A nanobody against a UspA family stress protein

The surface this nanobody covers is mostly helix, with a little adjoining loop, and it mixes hydrophobic side chains with charged ones. It belongs to a nucleotide-binding universal stress protein of the UspA family, from Actinophytocola. All structures and binding effects described here are computed, and none has been measured.

Target sequence: MRDYEVGKDGLAVIVVGVDGTPRALHAAAWASGLARRERARLVFVYVEPITSPAYWSPFGMATAAEAANELVAELRRTVADYLGSMGVQWELVHHRGDPAHGLEKVAEELHADCIVVGRGGGGVAKFLINDARRPVVVVP

Starting nanobody: QVQLVESGGGLVRTGGSLRLSCAASGSISRMFSRKWYRQAPGLQREWIATIFLFMPSLYASSVEGRFTGSRENEETVYLYLNNLEPEDTAVYYCEVFSFSRGEAYWGQGTQVTVSS

The two are predicted to dock like this:
């Protein structure tokens, strides 16, 4: 009898949404622990919210894009330090678009087994739960 | 202007405790983490802790369970040194990486001396 649950049918790809807020970083730490235990690949996804009002003017667009690049750089270093020698395979994806739709789109492209998000404003968790095609974990 | 200042060192007896401070100003005060290092005479600088703003902190095995970090506010991180031993005698440094400058900032250090 073949046992598909032992190390073969667990989580392989976990997507976690990050935006630099306290709750998103807390969720990222939680997802890191899960990925280590499951031996899953952990993909951090930052969706630059180019659909927001900040992008509606030339000055706002330039300022917001610069801030987004700096945030991504800081997220990447923070995650690298946190995961250090944990042995977790990870990467950070910088996607541009609407945060909720963008996160689902990236998760679909990666064939993610689940999406992890923090409980935050803006309705990302609510959107994902309502339209989810995969498990969603909301970390408080 | 960007500044990073350690303080709180001093002379204590074995078994004693100290609270070190790392105060950062300017653009570096909002970075997600600060690292603590120490350097004993004649030895290389040793990483001892990474204090994350919103995530569980990490500690070197040599200090885990005895040292605890916390974020007081945007500017100030503390490192609580408990159950100090003579081997903990060193200059303690705080480090922050600045993404706008692409480089690490170090304070001047604060001396911790543990006597028997």
């Amino acid at each position: 009898m073949r046992d598909y649950e032992v190390g073969k049918d667990g989580l392989a790809v976990i997507v976690v949404g990050v935006d630099g807020t306290p709750r998103a970083l807390h969720a990222a730490a939680w997802a890191s622990g899960l990925a280590r235990r499951e031996r899953a690949r952990l993909v951090f996804v930052y969706v630059e919210p180019i659909t927001s009002p900040a992008y509606w003017s030339p000055f706002g667009m330039a300022t917001a894009a610069e801030a987004a690049n700096e945030l991504v750089a800081e997220l990447r270093r923070t995650v690298a330090d946190y995961l250090g020698s944990m042995g977790v395979q990870w990467e950070l994806v910088h996607h541009r678009g609407d945060p909720a739709h963008g996160l689902e789109k990236v998760a679909e492209e990666l064939h993610a087994d689940c999406i992890v998000v923090g409980r935050g404003g803006g309705g990302v968790a609510k959107f994902l739960i309502n339209d989810a095609r995969r498990p969603v974990v909301v970390v408080p | 202007q960007v500044q990073l200042v350690e303080s709180g060192g001093g002379l204590v007896r074995t078994g004693g405790s100290l609270r070190l401070s790392c105060a950062a100003s300017g653009s570096i005060s909002r970075m997600f983490s600060r690292k603590w290092y120490r350097q004993a005479p004649g030895l290389q600088r040793e990483w001892i802790a990474t204090i994350f703003l919103f995530m569980p902190s990490l500690y070197a095995s040599s200090v885990e369970g005895r040292f605890t970090g916390s974020r007081e506010n945007e500017e100030t991180v503390y490192l609580y040194l408990n159950n100090l031993e003579p081997e903990d005698t060193a200059v303690y440094y705080c480090e922050v990486f600045s993404f706008s400058r692409g480089e690490a900032y170090w304070g001047q250090g604060t001396q911790v001396t543990v006597s028997s």

Numbering is sequential along each chain, with no antibody scheme applied. On the target, one helical stretch presents P22, L25 and A29, just after the loop residue G20, and another runs from L71 to Y82, carrying the charged E74, R77 and D81. The binder meets them with all three CDRs. Each variant is built on the best design so far and compared with it.

1. The first edit is K to H at position 35, in CDR1. The binder's lysine forms a salt bridge with the target's D81, close to the like charge of R77. With histidine, the complex is predicted to be far more loosely bound, and the lysine stays. The variant has no reliable placement on the target, but a shorter, mostly neutral side chain probably cannot keep the salt bridge.

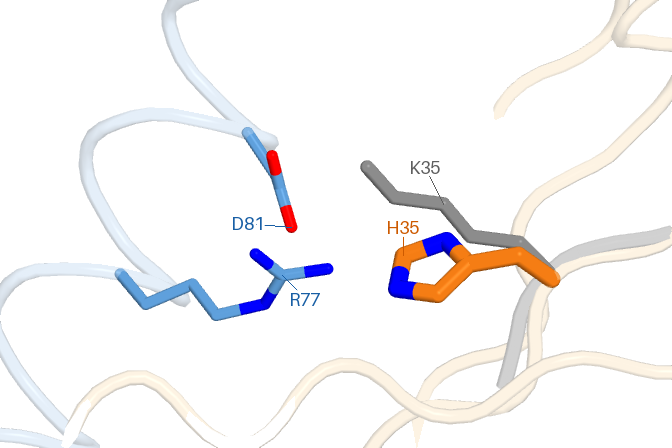
K to H at position 35, overlaid on the earlier design's pose near R77 and D81, with the old side chain gray, the new one orange and target residues blue. Here and below, any dashes link polar atoms that lie close in one sampled model; the text counts only contacts that most of the models share.

2. Nearby, the edit S to R at position 33 replaces a serine that only grazes the target's D81. Predicted binding is much worse, so serine remains. No dependable complex emerges to inspect. Arginine could in principle pair with D81, but it may be too large here, and it adds positive charge near the target's R77 and the binder's own K35.

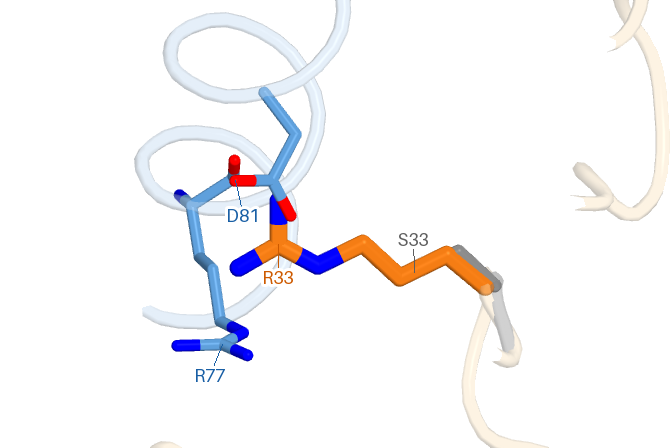
S to R at position 33, overlaid on the earlier design's pose, with the target's R77 and D81.

3. The edit F to S at position 32 removes a CDR1 ring that lies against the target's G20, L25, L71, E74, L75 and T78; the residue's backbone also hydrogen-bonds to E74. The result is a gain in predicted affinity, and this becomes the best design so far. The serine makes no lasting contact, but its neighbors step in: the binder's M31 now packs against L25 and hydrogen-bonds through its backbone to T78, and S29 hydrogen-bonds to E74. In CDR3, F99 loses touch with the target's A73. I infer that removing the ring lets CDR1 settle differently, with methionine taking over part of the hydrophobic patch.

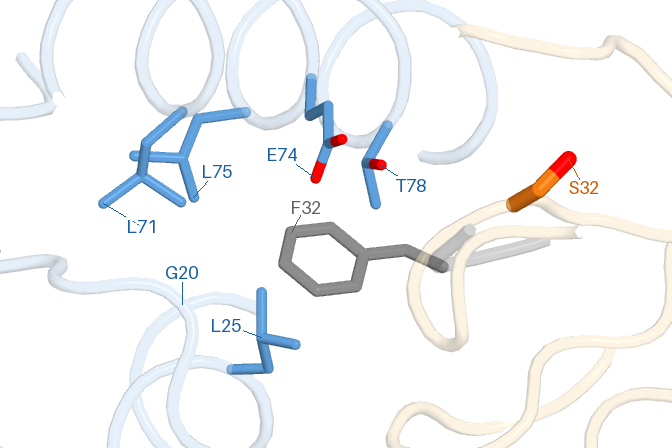
F to S at position 32, with the target's G20, L25, L71, E74, L75 and T78.

4. In CDR2, the edit F to W at position 52 enlarges a ring resting on the target's T78, D81 and Y82. This sequence is expected to bind more loosely, and phenylalanine is kept. Tryptophan touches the same residues, so the contacts do not explain the loss. Its extra bulk may simply fit less comfortably.

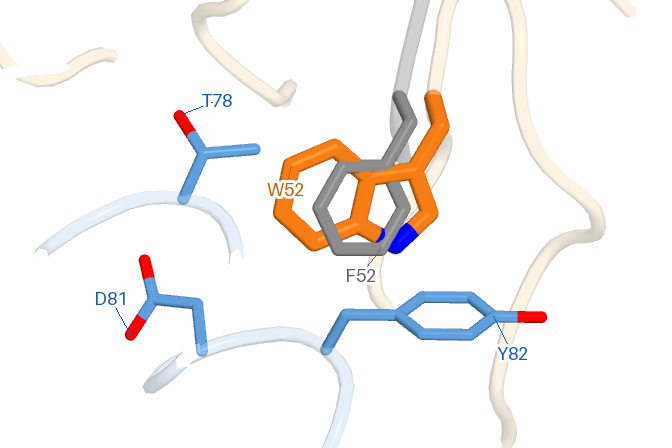
F to W at position 52, with the target's T78, D81 and Y82.

5. This variant pairs F to N at position 52 with F to R at position 99. The first ring sits on the target's T78, D81 and Y82, and the second, in CDR3, on E74 and R77. The variant is modelled as a badly compromised binder, and neither edit is retained. Its position on the target is uncertain. Asparagine gives up aromatic packing and arginine brings a like charge toward R77, so either or both could be responsible.

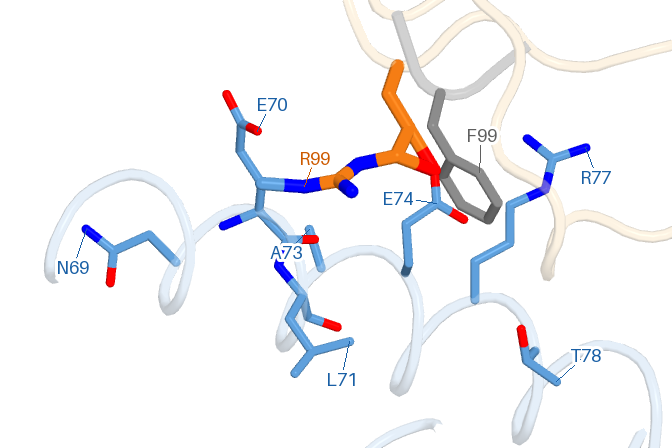
F to R at position 99, with the target's N69, E70, L71, A73, E74, R77 and T78.

6. The edit A to P at position 104 alters a CDR3 residue with no persistent target contact. It gives an essentially equivalent binder in the prediction, and alanine stays. Proline also stays clear of the target, and its backbone constraint appears to matter little here.

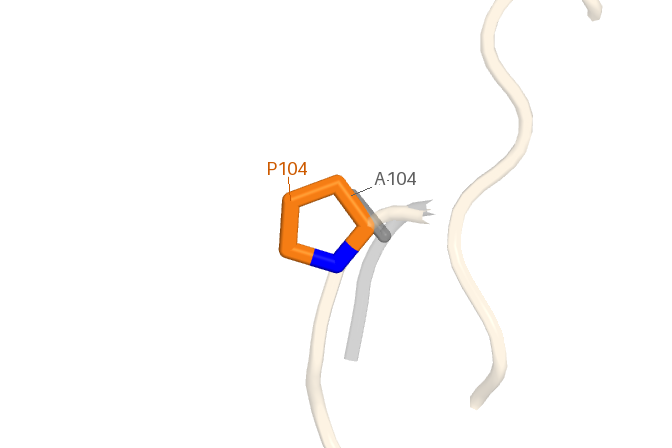
A to P at position 104, with no target residue near enough to be drawn.

7. The edit L to W at position 58 replaces a CDR2 leucine that leans on the target's Y82. The modelled complex seems more loosely bound, so the edit is dropped. Tryptophan keeps that packing, adds a hydrogen bond to the Y82 backbone and reaches the target's M86. These extra contacts do not account for a loss; perhaps accommodating the large ring costs more than they return.

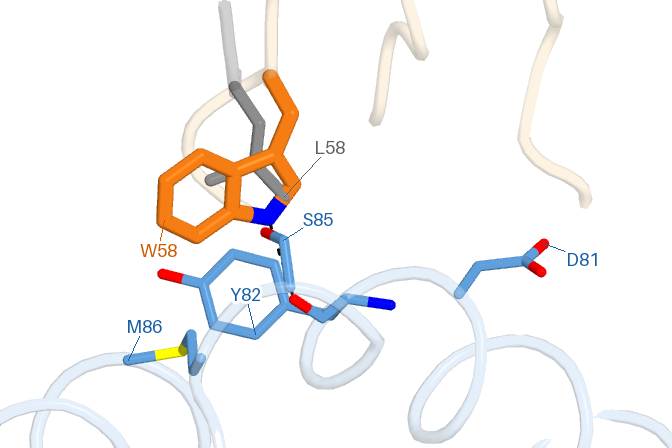
L to W at position 58, with the target's D81, Y82, S85 and M86.

8. The edit K to R at position 35 returns to the lysine that pairs with the target's D81 beside R77. Predicted binding is far worse, and lysine is retained. There is no trustworthy bound arrangement to examine. Taken with the histidine variant, this suggests that positive charge is not enough: lysine's reach and compact tip may let it meet D81 without crowding R77.

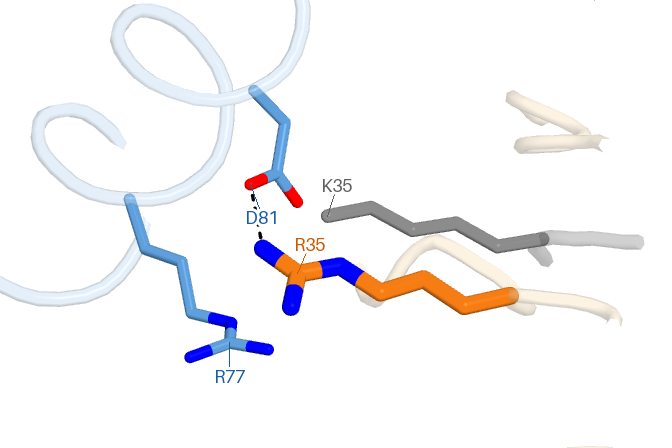
K to R at position 35, with the target's R77 and D81.

9. Here P to D at position 56 accompanies F to R at position 99. The proline contacts the target's A29 and Y82, and the phenylalanine E74 and R77. The computed result is a large loss in affinity, with no convincing placement, and both edits are discarded. Arginine at 99 is shared with variant 5, which makes it a suspect, but it is never tested alone. Aspartate could equally hurt by putting charge on a hydrophobic surface and removing proline's hold on the loop.

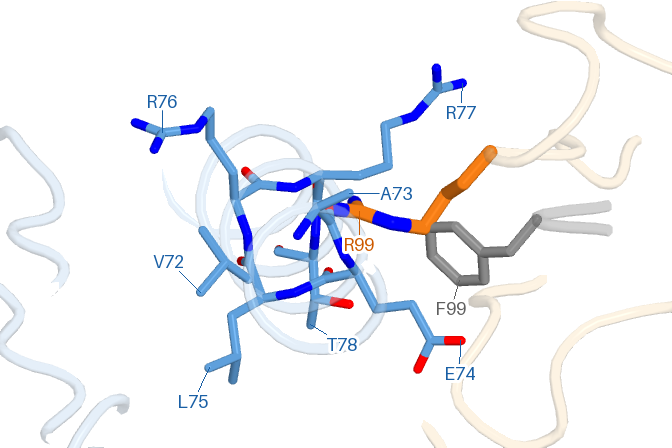
F to R at position 99, overlaid on the earlier design's pose, with the target's V72, A73, E74, L75, R76, R77 and T78.

10. This variant combines L to K at position 58 with F to V at position 99. The leucine touches the target's Y82, and the phenylalanine E74 and R77. The sequence is predicted to bind more tightly and becomes the best design so far, with both edits. Lysine packs along Y82 and hydrogen-bonds to its backbone, valine touches A73 as well as E74 and R77, and the binder's S29 gains packing against E74. A flexible lysine may make that bond more easily than tryptophan does, and a compact valine may sit closer to the helix. Their contributions cannot be separated.

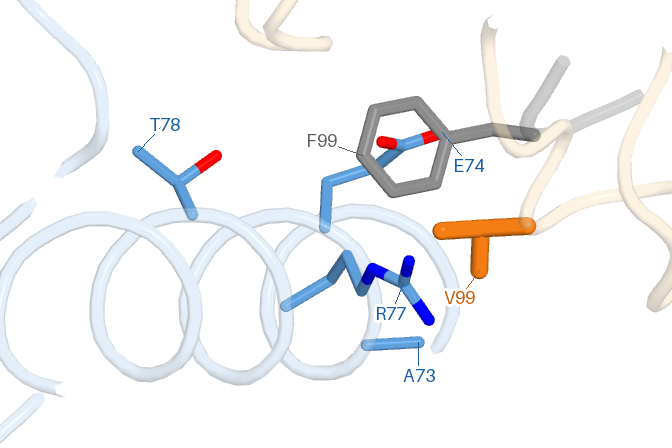
F to V at position 99, with the target's A73, E74, R77 and T78.

11. The edit E to G at position 95 removes a CDR3 glutamate that forms a salt bridge with the target's R77 in the starting design but now only brushes it. The variant is modelled as a severely compromised binder, so glutamate stays. It finds no well-defined position on the target, and so faint a contact hardly explains the drop. The acid may offset the charge of R77 and the binder's K35, or glycine may loosen the base of CDR3.

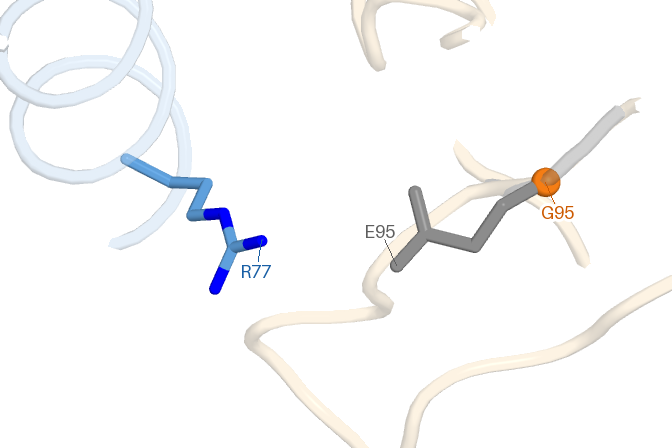
E to G at position 95, overlaid on the earlier design's pose, with the target's R77.

12. The edits are M to F at position 31 and F to G at position 52. The methionine lies against the target's L25, L71, E74 and L75, with its backbone hydrogen-bonded to T78, while the phenylalanine covers T78, D81 and Y82. Together they make a far poorer predicted binder, and neither is kept. The complex is too uncertain to read. A rigid ring may not fit where methionine does, and glycine presumably leaves a gap at 52, but the blame cannot be divided.

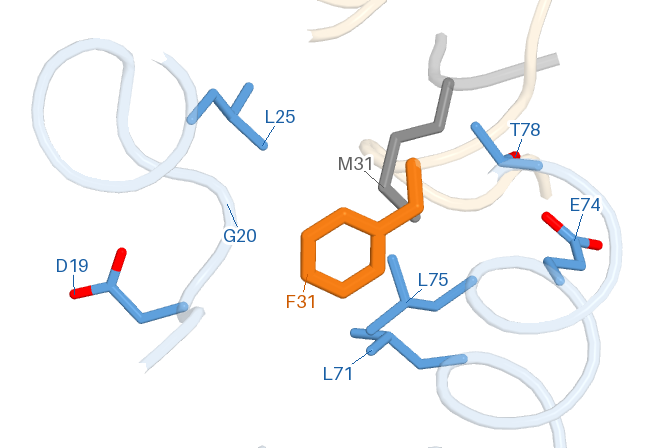
M to F at position 31, with the target's D19, G20, L25, L71, E74, L75 and T78.

13. The edit F to K at position 54 replaces a CDR2 ring spanning the target's P22 and L25. The predicted complex is more loosely bound, and phenylalanine remains. Lysine keeps only P22. Elsewhere in the binder, L53 picks up L25 and S32 hydrogen-bonds to E74, while F52 slips off T78. The rearrangement apparently does not make up for losing a flat hydrophobic cover over proline and leucine.

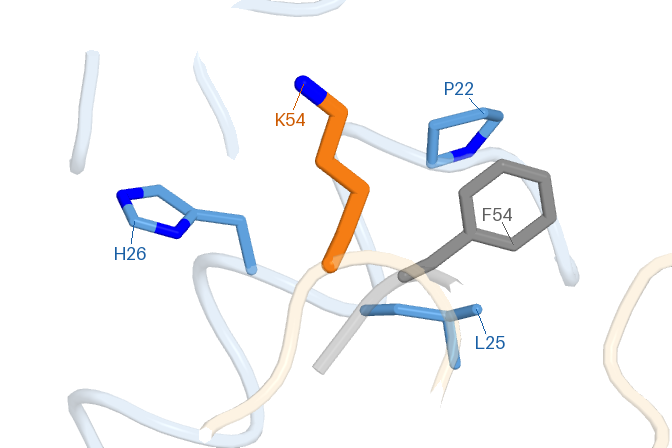
F to K at position 54, with the target's P22, L25 and H26.

14. The edit R to Y at position 30 changes a CDR1 arginine that has no sustained contact with the target. Predicted binding is better, and the variant becomes the best design so far. Tyrosine packs against the target's G20 and hydrogen-bonds to its backbone. Glycine leaves the main chain accessible, which probably suits a flat ring carrying a hydroxyl.

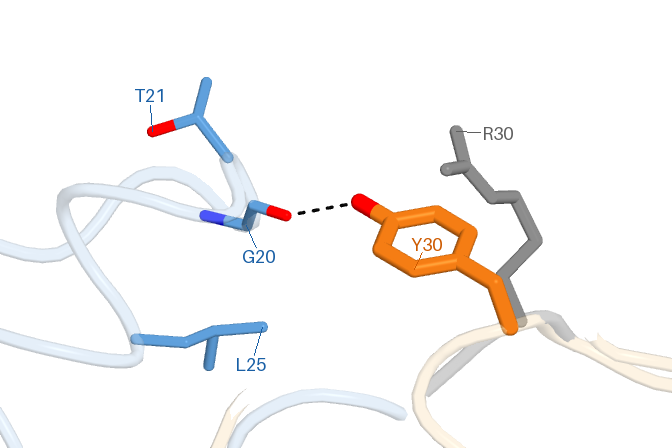
R to Y at position 30, with the target's G20, T21 and L25.

15. The edit F to Y at position 97 adds a hydroxyl to a CDR3 ring lying against the target's R77. Computed affinity is about unchanged, and phenylalanine stays. Tyrosine makes the same contact, suggesting that the ring does the work and the hydroxyl adds little.

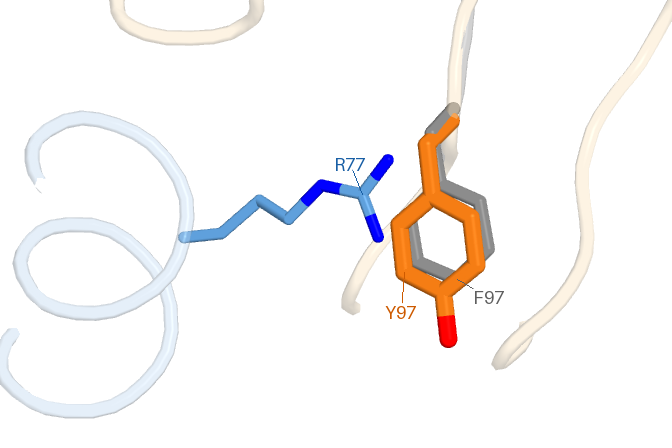
F to Y at position 97, with the target's R77.

The best design overall is variant 14, which carries R to Y at position 30, F to S at position 32, L to K at position 58 and F to V at position 99. It is predicted to bind far better than the starting nanobody, with a confidently modelled interface.

Final nanobody: QVQLVESGGGLVRTGGSLRLSCAASGSISYMSSRKWYRQAPGLQREWIATIFLFMPSKYASSVEGRFTGSRENEETVYLYLNNLEPEDTAVYYCEVFSVSRGEAYWGQGTQVTVSS

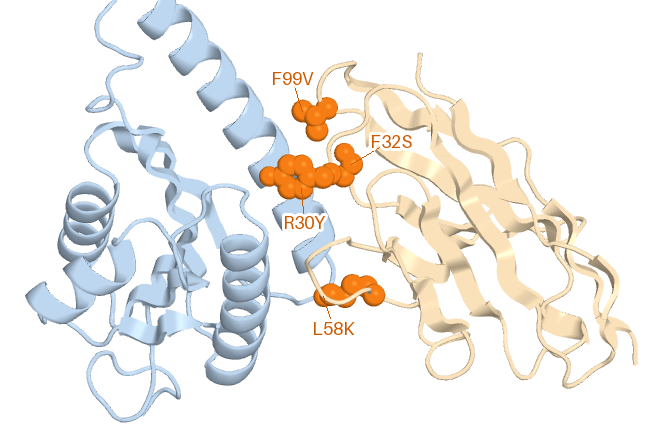
The whole final complex, with the target pale blue, the binder pale orange and the side chains that differ from the start as orange spheres.

For this target, the predictions favor hydrophobic cover of moderate size. The binder's M31 lies over L25 and L75, F54 over P22 and L25, and F52, M55 and P56 gather around Y82. Serine is preferred to phenylalanine at 32, apparently making way for M31, and tyrosine at 30 extends the interface to the G20 backbone. Lysine at 58 and valine at 99 are favored as a pair.

Around the target's charged residues, the predictions favor keeping lysine at 35 and serine at 33 facing D81, glutamate at 95 near R77, and either phenylalanine or tyrosine at 97 against that arginine, while the binder's S29 supplies a hydrogen bond to E74. They argue against arginine at 33 or 35, histidine at 35, glycine at 95, tryptophan at 52 or 58, and lysine at 54. Arginine at 99 and the loss of the ring at 52 also look risky, though both are seen only alongside other edits.